Designing a minibinder against a universal stress protein

The target is a universal stress protein from unclassified Betaproteobacteria.

Target sequence: MTWINAHPDAPRMIRAMFKRILVPVDASPAASAGLRLAIKLACDQKARLRLVHLGKHIPPARRKNDGMTVQELFEAMRKQGRKLLERQAALCRARGVRADTALYVGLAGQPAKLVLAEARKWRADLIVMGTHGRSGLRRIVMGSDAEKVIHAAPVPVLLTRK

Starting minibinder: MKLKIELIQGDEEVEDPLGDIAFFFPVDPDLSDEEKKKIAQELIKKYERAILVALDDLGLPDGTTVVILASTKDDPRYINIAVDAYPDEEEQ

Predicted complex (target, then binder):
């Protein structure tokens, strides 16, 4: 890399910063890596975050009859999702990063569509996702949620693997 | 803390890295390969600070080789700018 003498007016137009970063979160190590990167980036670029949790998986039918209805299961999932999001948002605030949250519970399938819809609604300029397994130019798992987001995203997507 | 940054364009395969990040930038799929390569170079320059933040997040040991690879041929819908890290050959 060589130094480039920027035109007096060009440095601000060449330098791009992300200001509204959407971060899908859950309890997995991959999602934690994604959030860690997003926090670091938001600190550097003075961006805000929106943390999105998808309680997309309806628990399997109860194996023992304890009287819990489907509605009670959704309420329990919503409660757990709120606790997760509050903890993750607190991590952001501890680092001086503004974060708000969005929770989706009880929706069958299509996690990528929900992420994309939230990105459009909230006007994200970047989506940051963690992934596990092999990644790189050509190693994204076909059919994965990350691949589906990348193929339809109206904004850049940043993947990290650690 | 010693990082080596190399620009490698094209479709050359790279071995399994220690860790990586990748940006996927949506582009007009009808652009020519030459136009996409030019845009990729501009994107690396334009987003250099974000790329450096992501590199720092990897926590790479001193002597790690870092490769920035822009791929324009895998899918017409985006440009993939990947940052891969490899151990130094003399890390013994």
């Amino acid at each position: 890399m060589t130094w480039i003498n920027a035109h007096p007016d060009a440095p601000r137009m060449i330098r791009a910063m992300f200001k509204r970063i959407l971060v899908p979160v859950d309890a997995s190590p991959a999602a934690s890596a994604g959030l860690r990167l997003a926090i670091k980036l938001a600190c550097d670029q003075k961006a805000r975050l929106r943390l999105v949790h998808l309680g997309k998986h309806i628990p399997p039918a109860r194996r023992k009859n304890d009287g819990m209805t489907v509605q009670e299961l959704f309420e329990a999932m919503r409660k757990q999702g709120r606790k997760l999001l509050e903890r993750q948002a607190a991590l952001c605030r501890a680092r001086g990063v503004r974060a708000d949250t969005a929770l989706y519970v009880g929706l069958a399938g299509q996690p990528a569509k929900l992420v994309l819809a939230e990105a459009r609604k909230w006007r994200a300029d970047l989506i940051v996702m963690g992934t596990h397994g092999r990644s790189g130019l050509r190693r994204i798992v076909m059919g994965s949620d990350a691949e589906k987001v990348i193929h339809a995203a109206p904004v850049p997507v940043l993947l990290t693997r650690k | 803390m010693k990082l080596k940054i190399e620009l490698i364009q094209g479709d050359e395969e790279v071995e399994d890295p220690l860790g990586d990040i990748a940006f996927f930038f949506p582009v007009d799929p009808d652009l020519s390969d030459e136009e996409k390569k030019k845009i990729a170079q501009e994107l690396i320059k334009k987003y250099e600070r974000a790329i450096l933040v992501a590199l720092d997040d990897l926590g790479l040991p001193d002597g790690t080789t870092v490769v920035i690879l822009a791929s324009t041929k895998d899918d017409p819908r985006y440009i993939n700018i990947a940052v891969d890290a490899y151990p130094d050959e003399e890390e013994q």

Every structure and outcome here is a computed prediction, and none comes from an assay.

Q: What does Ile21→Glu + Ala22→Val + Tyr47→Trp do to the starting design?

A: The modelled interface deteriorates. On the binder's second strand, Glu21 trades contact with target Thr160 for a salt bridge to Lys162, while Val22 keeps the backbone hydrogen bond to target Leu159. Trp47, on the first helix, adds target Met17. These gains may be outweighed by losses elsewhere, as binder Asp57 leaves target Leu37 and binder Asn80 stops bonding to target Leu137.

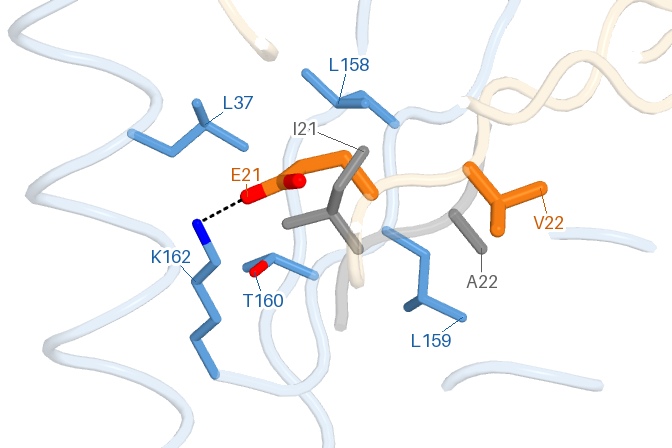
Ala22→Val and Ile21→Glu near target Leu159, Thr160 and Lys162, with old side chains gray, new ones orange and target residues blue. Here and below, any dashes link polar atoms that lie close in one sampled model; some don't hold up in repeat predictions, and the text doesn't count them.

Q: How does Phe25→Trp + Pro26→Ile + Lys45→Met fare?

A: The modelled interface deteriorates sharply. Trp25 still meets target Pro156, and Met45 reaches target Ala10 and Arg15, but the pose moves and Ile26 loses proline's fit against target Val155 and Pro156. A compact, rigid ring may suit this end of the second strand.

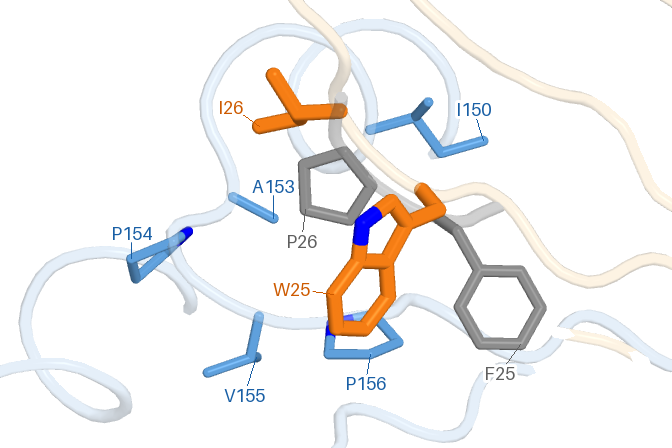
Pro26→Ile and Phe25→Trp beside target Val155 and Pro156.

Q: What follows from Ala22→Phe + Phe23→Ala + Leu69→Phe?

A: A large deterioration of the modelled interface. Phe22 gains target Arg138 and Ile140, and Phe69 gains target Leu137. However, Ala23 is too short to fill the old ring's place against target Phe18 and Leu158, and the shifted binder loses target Ala16. Neighbouring strand side chains point opposite ways, so bulk at 22 probably cannot substitute for bulk at 23.

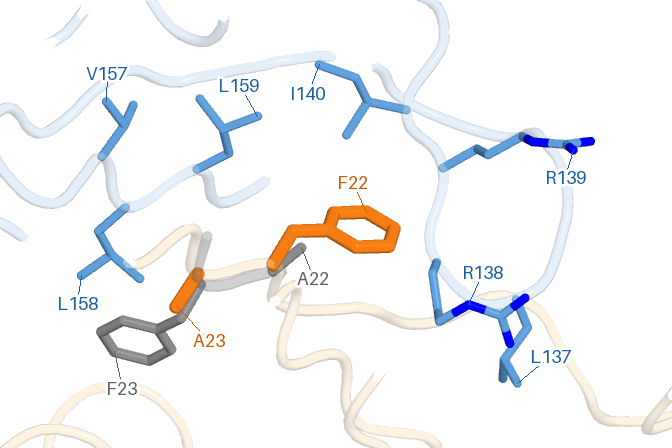
Ala22→Phe and Phe23→Ala with target Arg138, Ile140 and Leu158.

Q: What happens with Tyr47→Arg + Ala54→Lys + Asp57→Glu?

A: The modelled interface deteriorates greatly, and the binder cannot be placed reliably. The original helix residues touched target Ala16, Phe18 and Leu37, with Asp57 also pairing with target Arg36. Putting positive charges against that largely nonpolar surface is a plausible cause, though no contacts can confirm it.

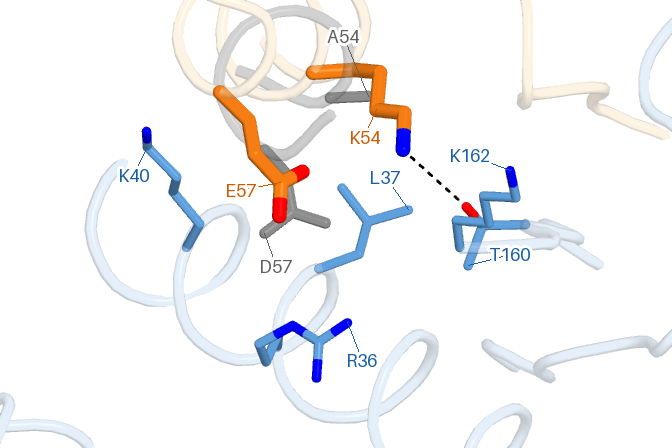
Asp57→Glu and Ala54→Lys near target Arg36, Leu37 and Lys40.

Q: And with Arg49→Lys + Ala54→Val + Leu69→Val?

A: The modelled interface holds about steady, so the starting design remains the running best. Lys49 loses the salt bridge to target Asp44 but still touches it, along with Met17. Val54 moves from target Leu37 to Leu158, and Val69 meets target Arg138. These conservative replacements seem to exchange contacts of similar worth.

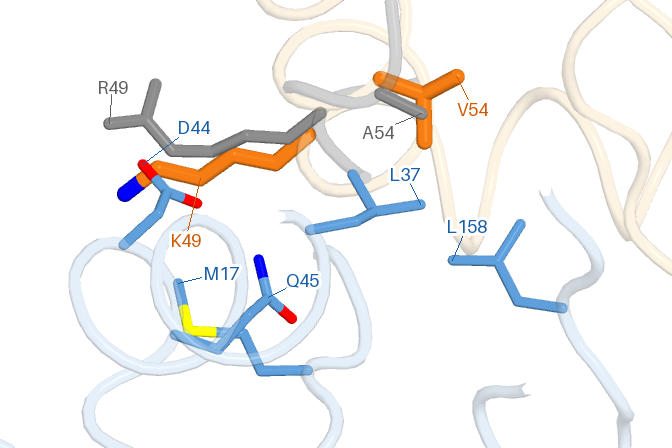
Arg49→Lys and Ala54→Val among target Met17, Leu37, Asp44 and Leu158.

Q: Where does Asp16→Glu + Tyr47→Phe + Ala50→Gly lead?

A: To a steep deterioration in the modelled interface. Glu16, in a loop, gains a salt bridge to target Arg161, and Phe47 keeps target Phe18 while losing Ala16. Gly50 gives up alanine's contact with target Phe18. Glycine also tends to destabilise helices, which makes it a reasonable suspect.

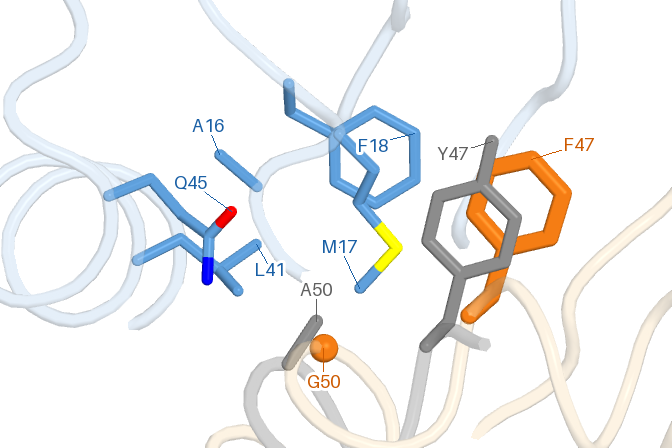
Tyr47→Phe and Ala50→Gly near target Ala16, Phe18 and Leu41.

Q: What is the effect of Phe24→His + Leu69→Gln + Asp74→Leu?

A: The modelled interface deteriorates. His24 retains the backbone bond to target Val157 and contact with Ile150 and Leu159, but loses Ile140 as the pose shifts. Gln69 reaches target Leu137, while Leu74 only grazes the target. Histidine's polar ring may suit this hydrophobic patch less well than phenylalanine.

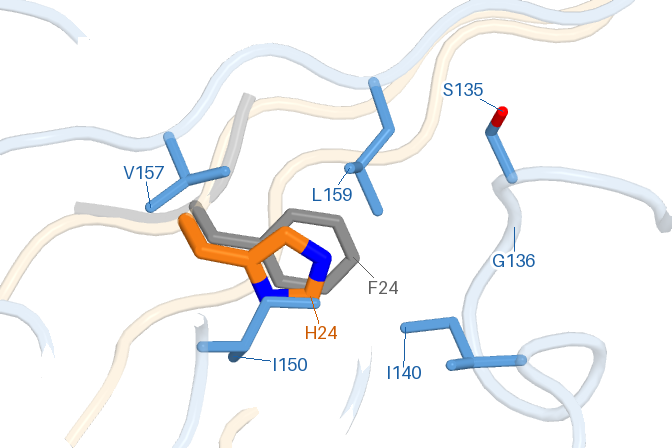
Phe24→His beside target Ile140, Ile150 and Leu159.

Q: What about Phe24→His + Ile44→Ala + Tyr47→Ser?

A: Here the modelled interface deteriorates severely. His24 behaves as before, and position 44 has no lasting contact either way. Little Ser47 reaches neither target Ala16 nor Phe18, and binder Lys46 again loses its backbone bond to target Ala16. Stripping the ring from 47 may explain the steeper fall.

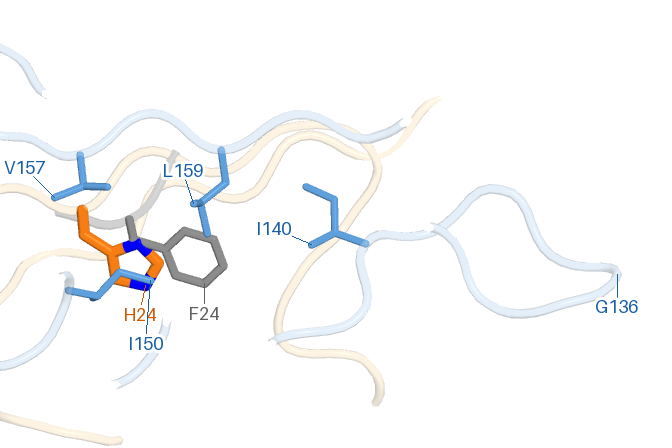
Phe24→His with target Ile150, Val157 and Leu159.

Q: How does Asp20→Glu + Lys46→Ser + Asp75→Glu compare with the running best?

A: The modelled interface is essentially unchanged. Glu20 preserves the salt bridge and backbone bond to target Arg161 and adds Gly136 and Leu137. Glu75 still hydrogen-bonds to target His151. Ser46 keeps the bond to target Ala16, which runs through the backbone. The main polar links survive, apparently enough to break even.

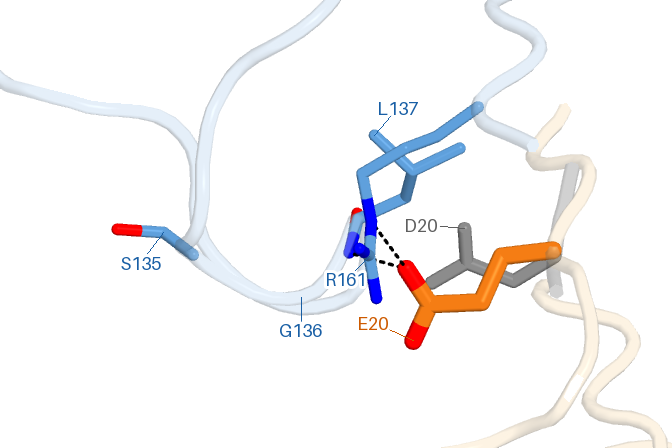
Asp20→Glu near target Gly136, Leu137 and Arg161.

Q: What comes of Asp16→Asn + Phe23→His + Val53→Ile?

A: The modelled interface deteriorates heavily, leaving no trustworthy pose. Phe23 had rested against target Phe18 and Leu158, and Val53 against target Lys40, Leu41 and Asp44. Added polarity at the first site or crowding at the second could be responsible.

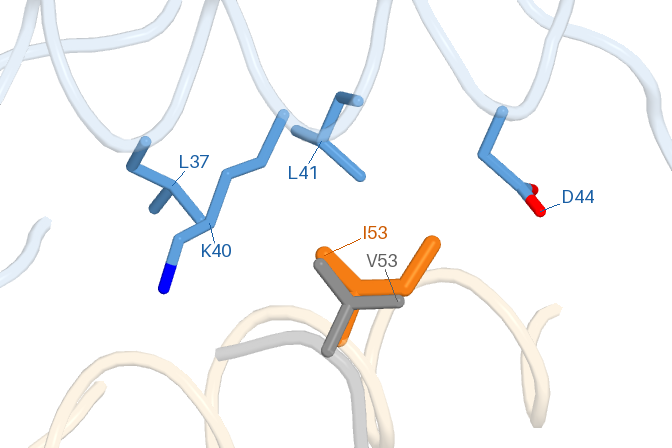
Val53→Ile by target Lys40, Leu41 and Asp44.

Q: What does Pro26→Phe + Ala54→Leu + Asn80→Ile bring?

A: A marked deterioration of the modelled interface. Leu54 spans target Leu37 and Leu158, but Phe26 loses target Val155 and Pro156, and Ile80 lacks the amide that bonded to target Leu137. Binder Asp75 also releases target His151. As with isoleucine, a bigger residue at 26 fails to reproduce proline's fit.

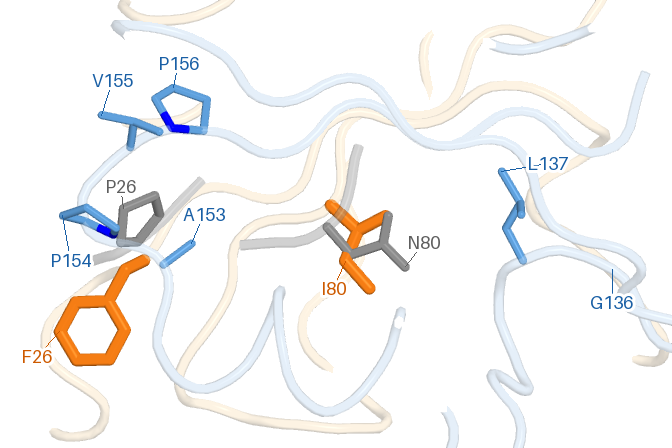
Pro26→Phe and Asn80→Ile with target Leu137, Val155 and Pro156.

Q: How does the design with Ile5→Lys + Tyr47→His + Asp84→Glu do?

A: The modelled interface improves, and these replacements carry forward into a new running best. Glu84, on the fourth strand, forms a salt bridge with target Arg138, which the shorter aspartate did not hold. His47 keeps a ring against target Phe18, and Lys5 makes no lasting contact. The new charge pair is a likely contributor, although the pose also shifts and binder Asp20 loses its backbone bond to target Arg161.

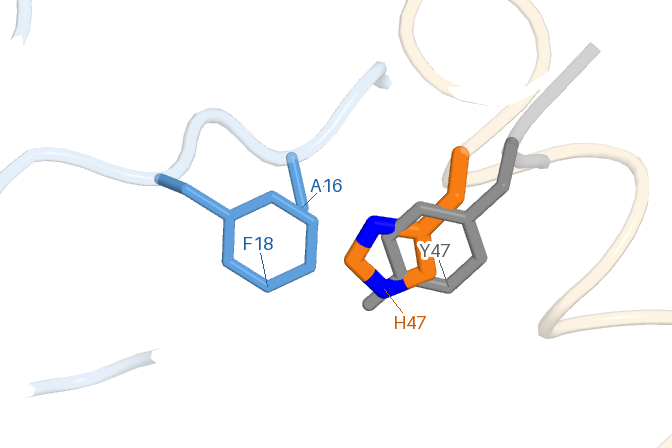
Tyr47→His beside target Ala16 and Phe18.

Q: Building on that, what does Asp16→Glu + Ile21→Arg + Arg77→Lys do?

A: The modelled interface improves, and this becomes the running best with all three replacements kept. Arg21 leaves target Leu158 to hydrogen-bond with Thr160 and the backbone of Arg161 and Lys162, a job suited to its long, donor-rich side chain. Glu16 meets target Ser135 and bonds to the Gly136 backbone, while Lys77 loosens from target His151.

In the shifted pose, binder Pro17 and Asp20 make backbone bonds with target Arg161. This network seems to outweigh binder Phe23 losing target Phe18, Phe24 losing target Ile140, and Asp56 losing its salt bridge to target Lys40.

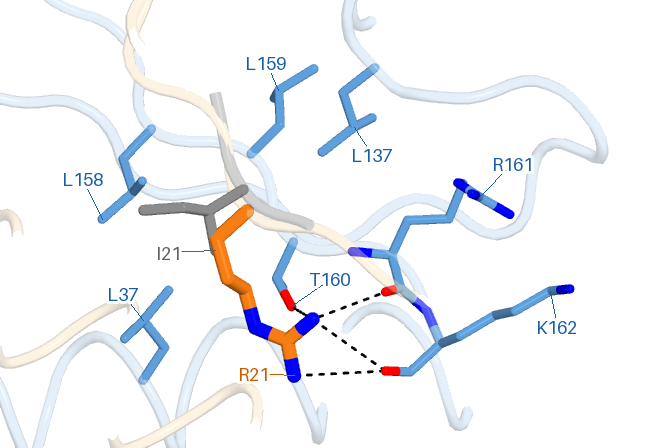
Ile21→Arg near target Thr160, Arg161 and Lys162.

Q: What results from Glu16→Asp + Gly19→Leu + Phe23→Met?

A: The modelled interface deteriorates. Asp16 exchanges target Ser135 and Gly136 for a salt bridge with Arg134, Leu19 merely brushes target Arg161, and Met23 touches target Phe18 and Leu158. Binder Asp20 loses its backbone bond to target Arg161, perhaps because the strand's start needs glycine's flexibility.

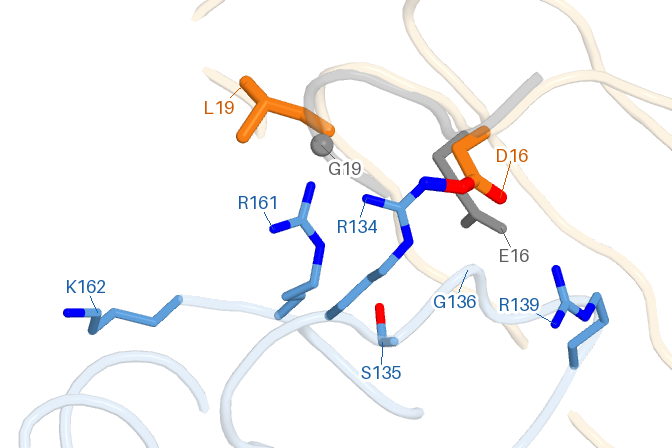
Glu16→Asp and Gly19→Leu near target Arg134, Gly136 and Arg161.

Q: How does Phe23→Thr + Asp74→Ser + Tyr86→Ile turn out?

A: The modelled interface deteriorates substantially. Thr23 still touches target Leu158, though with a smaller, more polar side chain. Ser74 and Ile86 lose faint contacts with target Arg138. The pose moves, and binder Glu16 and Pro17 come away from target Ser135 and Gly136, suggesting effects beyond the replaced sites.

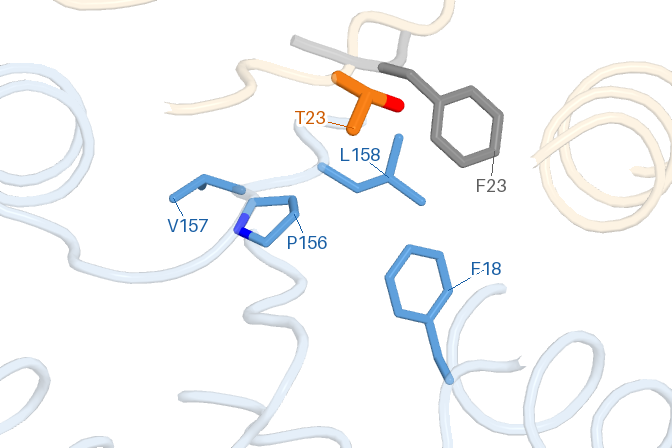
Phe23→Thr beside target Phe18 and Leu158.

Q: What happens under Asp20→Ser + Leu31→Ala + Lys45→Glu?

A: There is a deterioration in the modelled interface. Ser20 hydrogen-bonds to target Arg161 but loses the salt bridge, the backbone pairing and target Leu137. Ala31 and Glu45 offer little contact, and the shifted binder gains others near the target's N-terminus. Since glutamate was tolerated at 20, the negative charge probably matters.

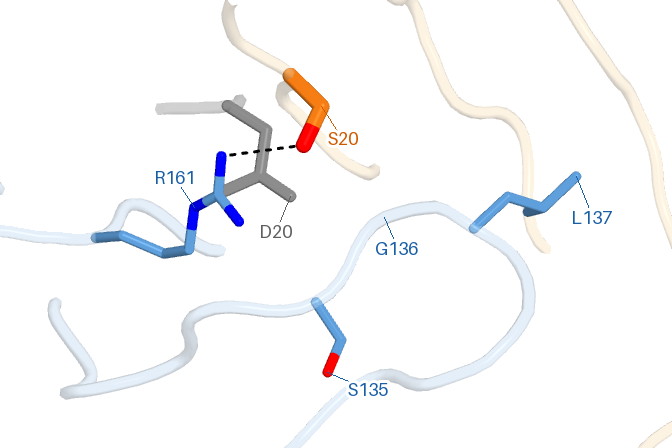
Asp20→Ser with target Leu137 and Arg161.

Q: What does Glu12→Trp + Arg49→Ile + Asp57→Asn change?

A: The modelled interface deteriorates strongly. Trp12 loses the loop's backbone bond to target Arg139. Uncharged Ile49 and Asn57 give up salt bridges to target Asp44 and Lys40 and scarcely reach either. Lys49 lost its bridge in a design that held steady, so that loss alone seems an insufficient explanation.

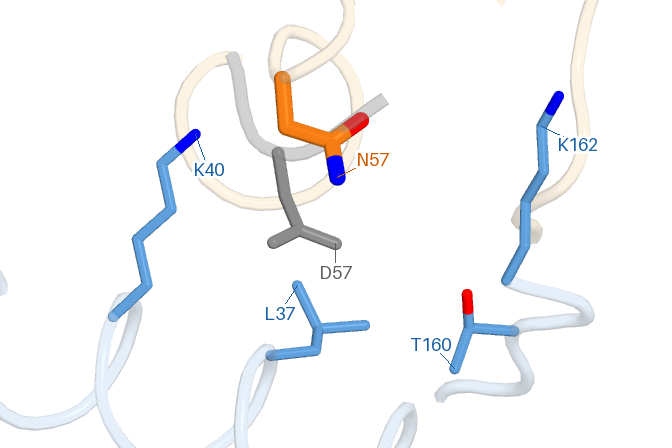
Asp57→Asn near target Leu37 and Lys40.

Q: And Ala22→Val + Phe23→Tyr + Glu84→Pro?

A: The modelled interface deteriorates drastically, with no dependable placement of the binder. Val22 adds bulk beside target Leu137, and Tyr23 adds a hydroxyl near target Leu158. Pro84 removes the charge that paired with target Arg138 and may distort its own strand. Any of these could contribute.

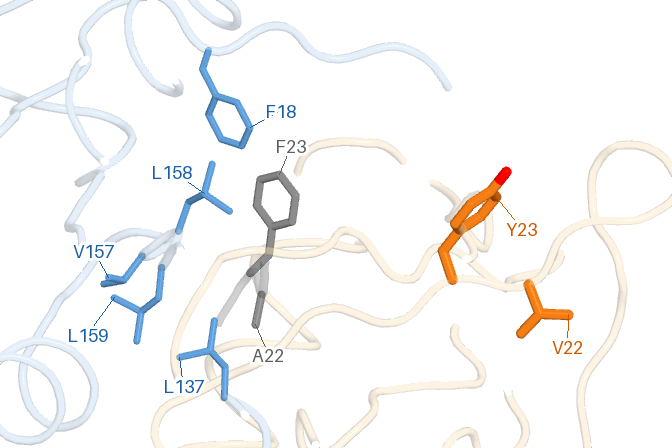
Ala22→Val and Phe23→Tyr, laid onto the earlier design's pose, near target Leu137, Leu158 and Leu159.

The best design overall carries Ile5→Lys + Asp16→Glu + Ile21→Arg + Tyr47→His + Arg77→Lys + Asp84→Glu. Its modelled interface is confidently placed and greatly improved over the start.

Final sequence: MKLKKELIQGDEEVEEPLGDRAFFFPVDPDLSDEEKKKIAQELIKKHERAILVALDDLGLPDGTTVVILASTKDDPKYINIAVEAYPDEEEQ

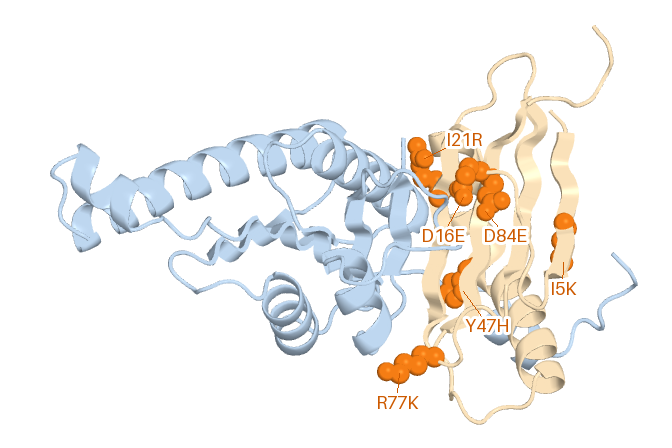
The whole final complex, with the target pale blue, the binder pale orange and side chains that differ from the start as orange spheres.

Because replacements came in groups, each preference is an inference. The predictions favor a binder strand paired with target Val157, Leu159 and Arg161. Along it they favor an acid at 20 for target Arg161, arginine at 21 for target Thr160 and the backbone beyond, alanine at 22, phenylalanines at 23 and 24 for target Leu158, Ile150 and Leu159, and Phe25 and Pro26 for target Pro156.

On the helix, they favor His47 and Ala50 against target Phe18, Val53 against target Leu41, a base at 49 near target Asp44, and Asp57 for target Lys40. Binder Glu16, Glu84 and an acid at 75 serve target Gly136, Arg138 and His151, respectively. The predictions argue against replacing Phe23, Phe24 or Pro26, enlarging Ala22, removing the charges at 20 and 57, and putting glycine in the helix or proline in the fourth strand.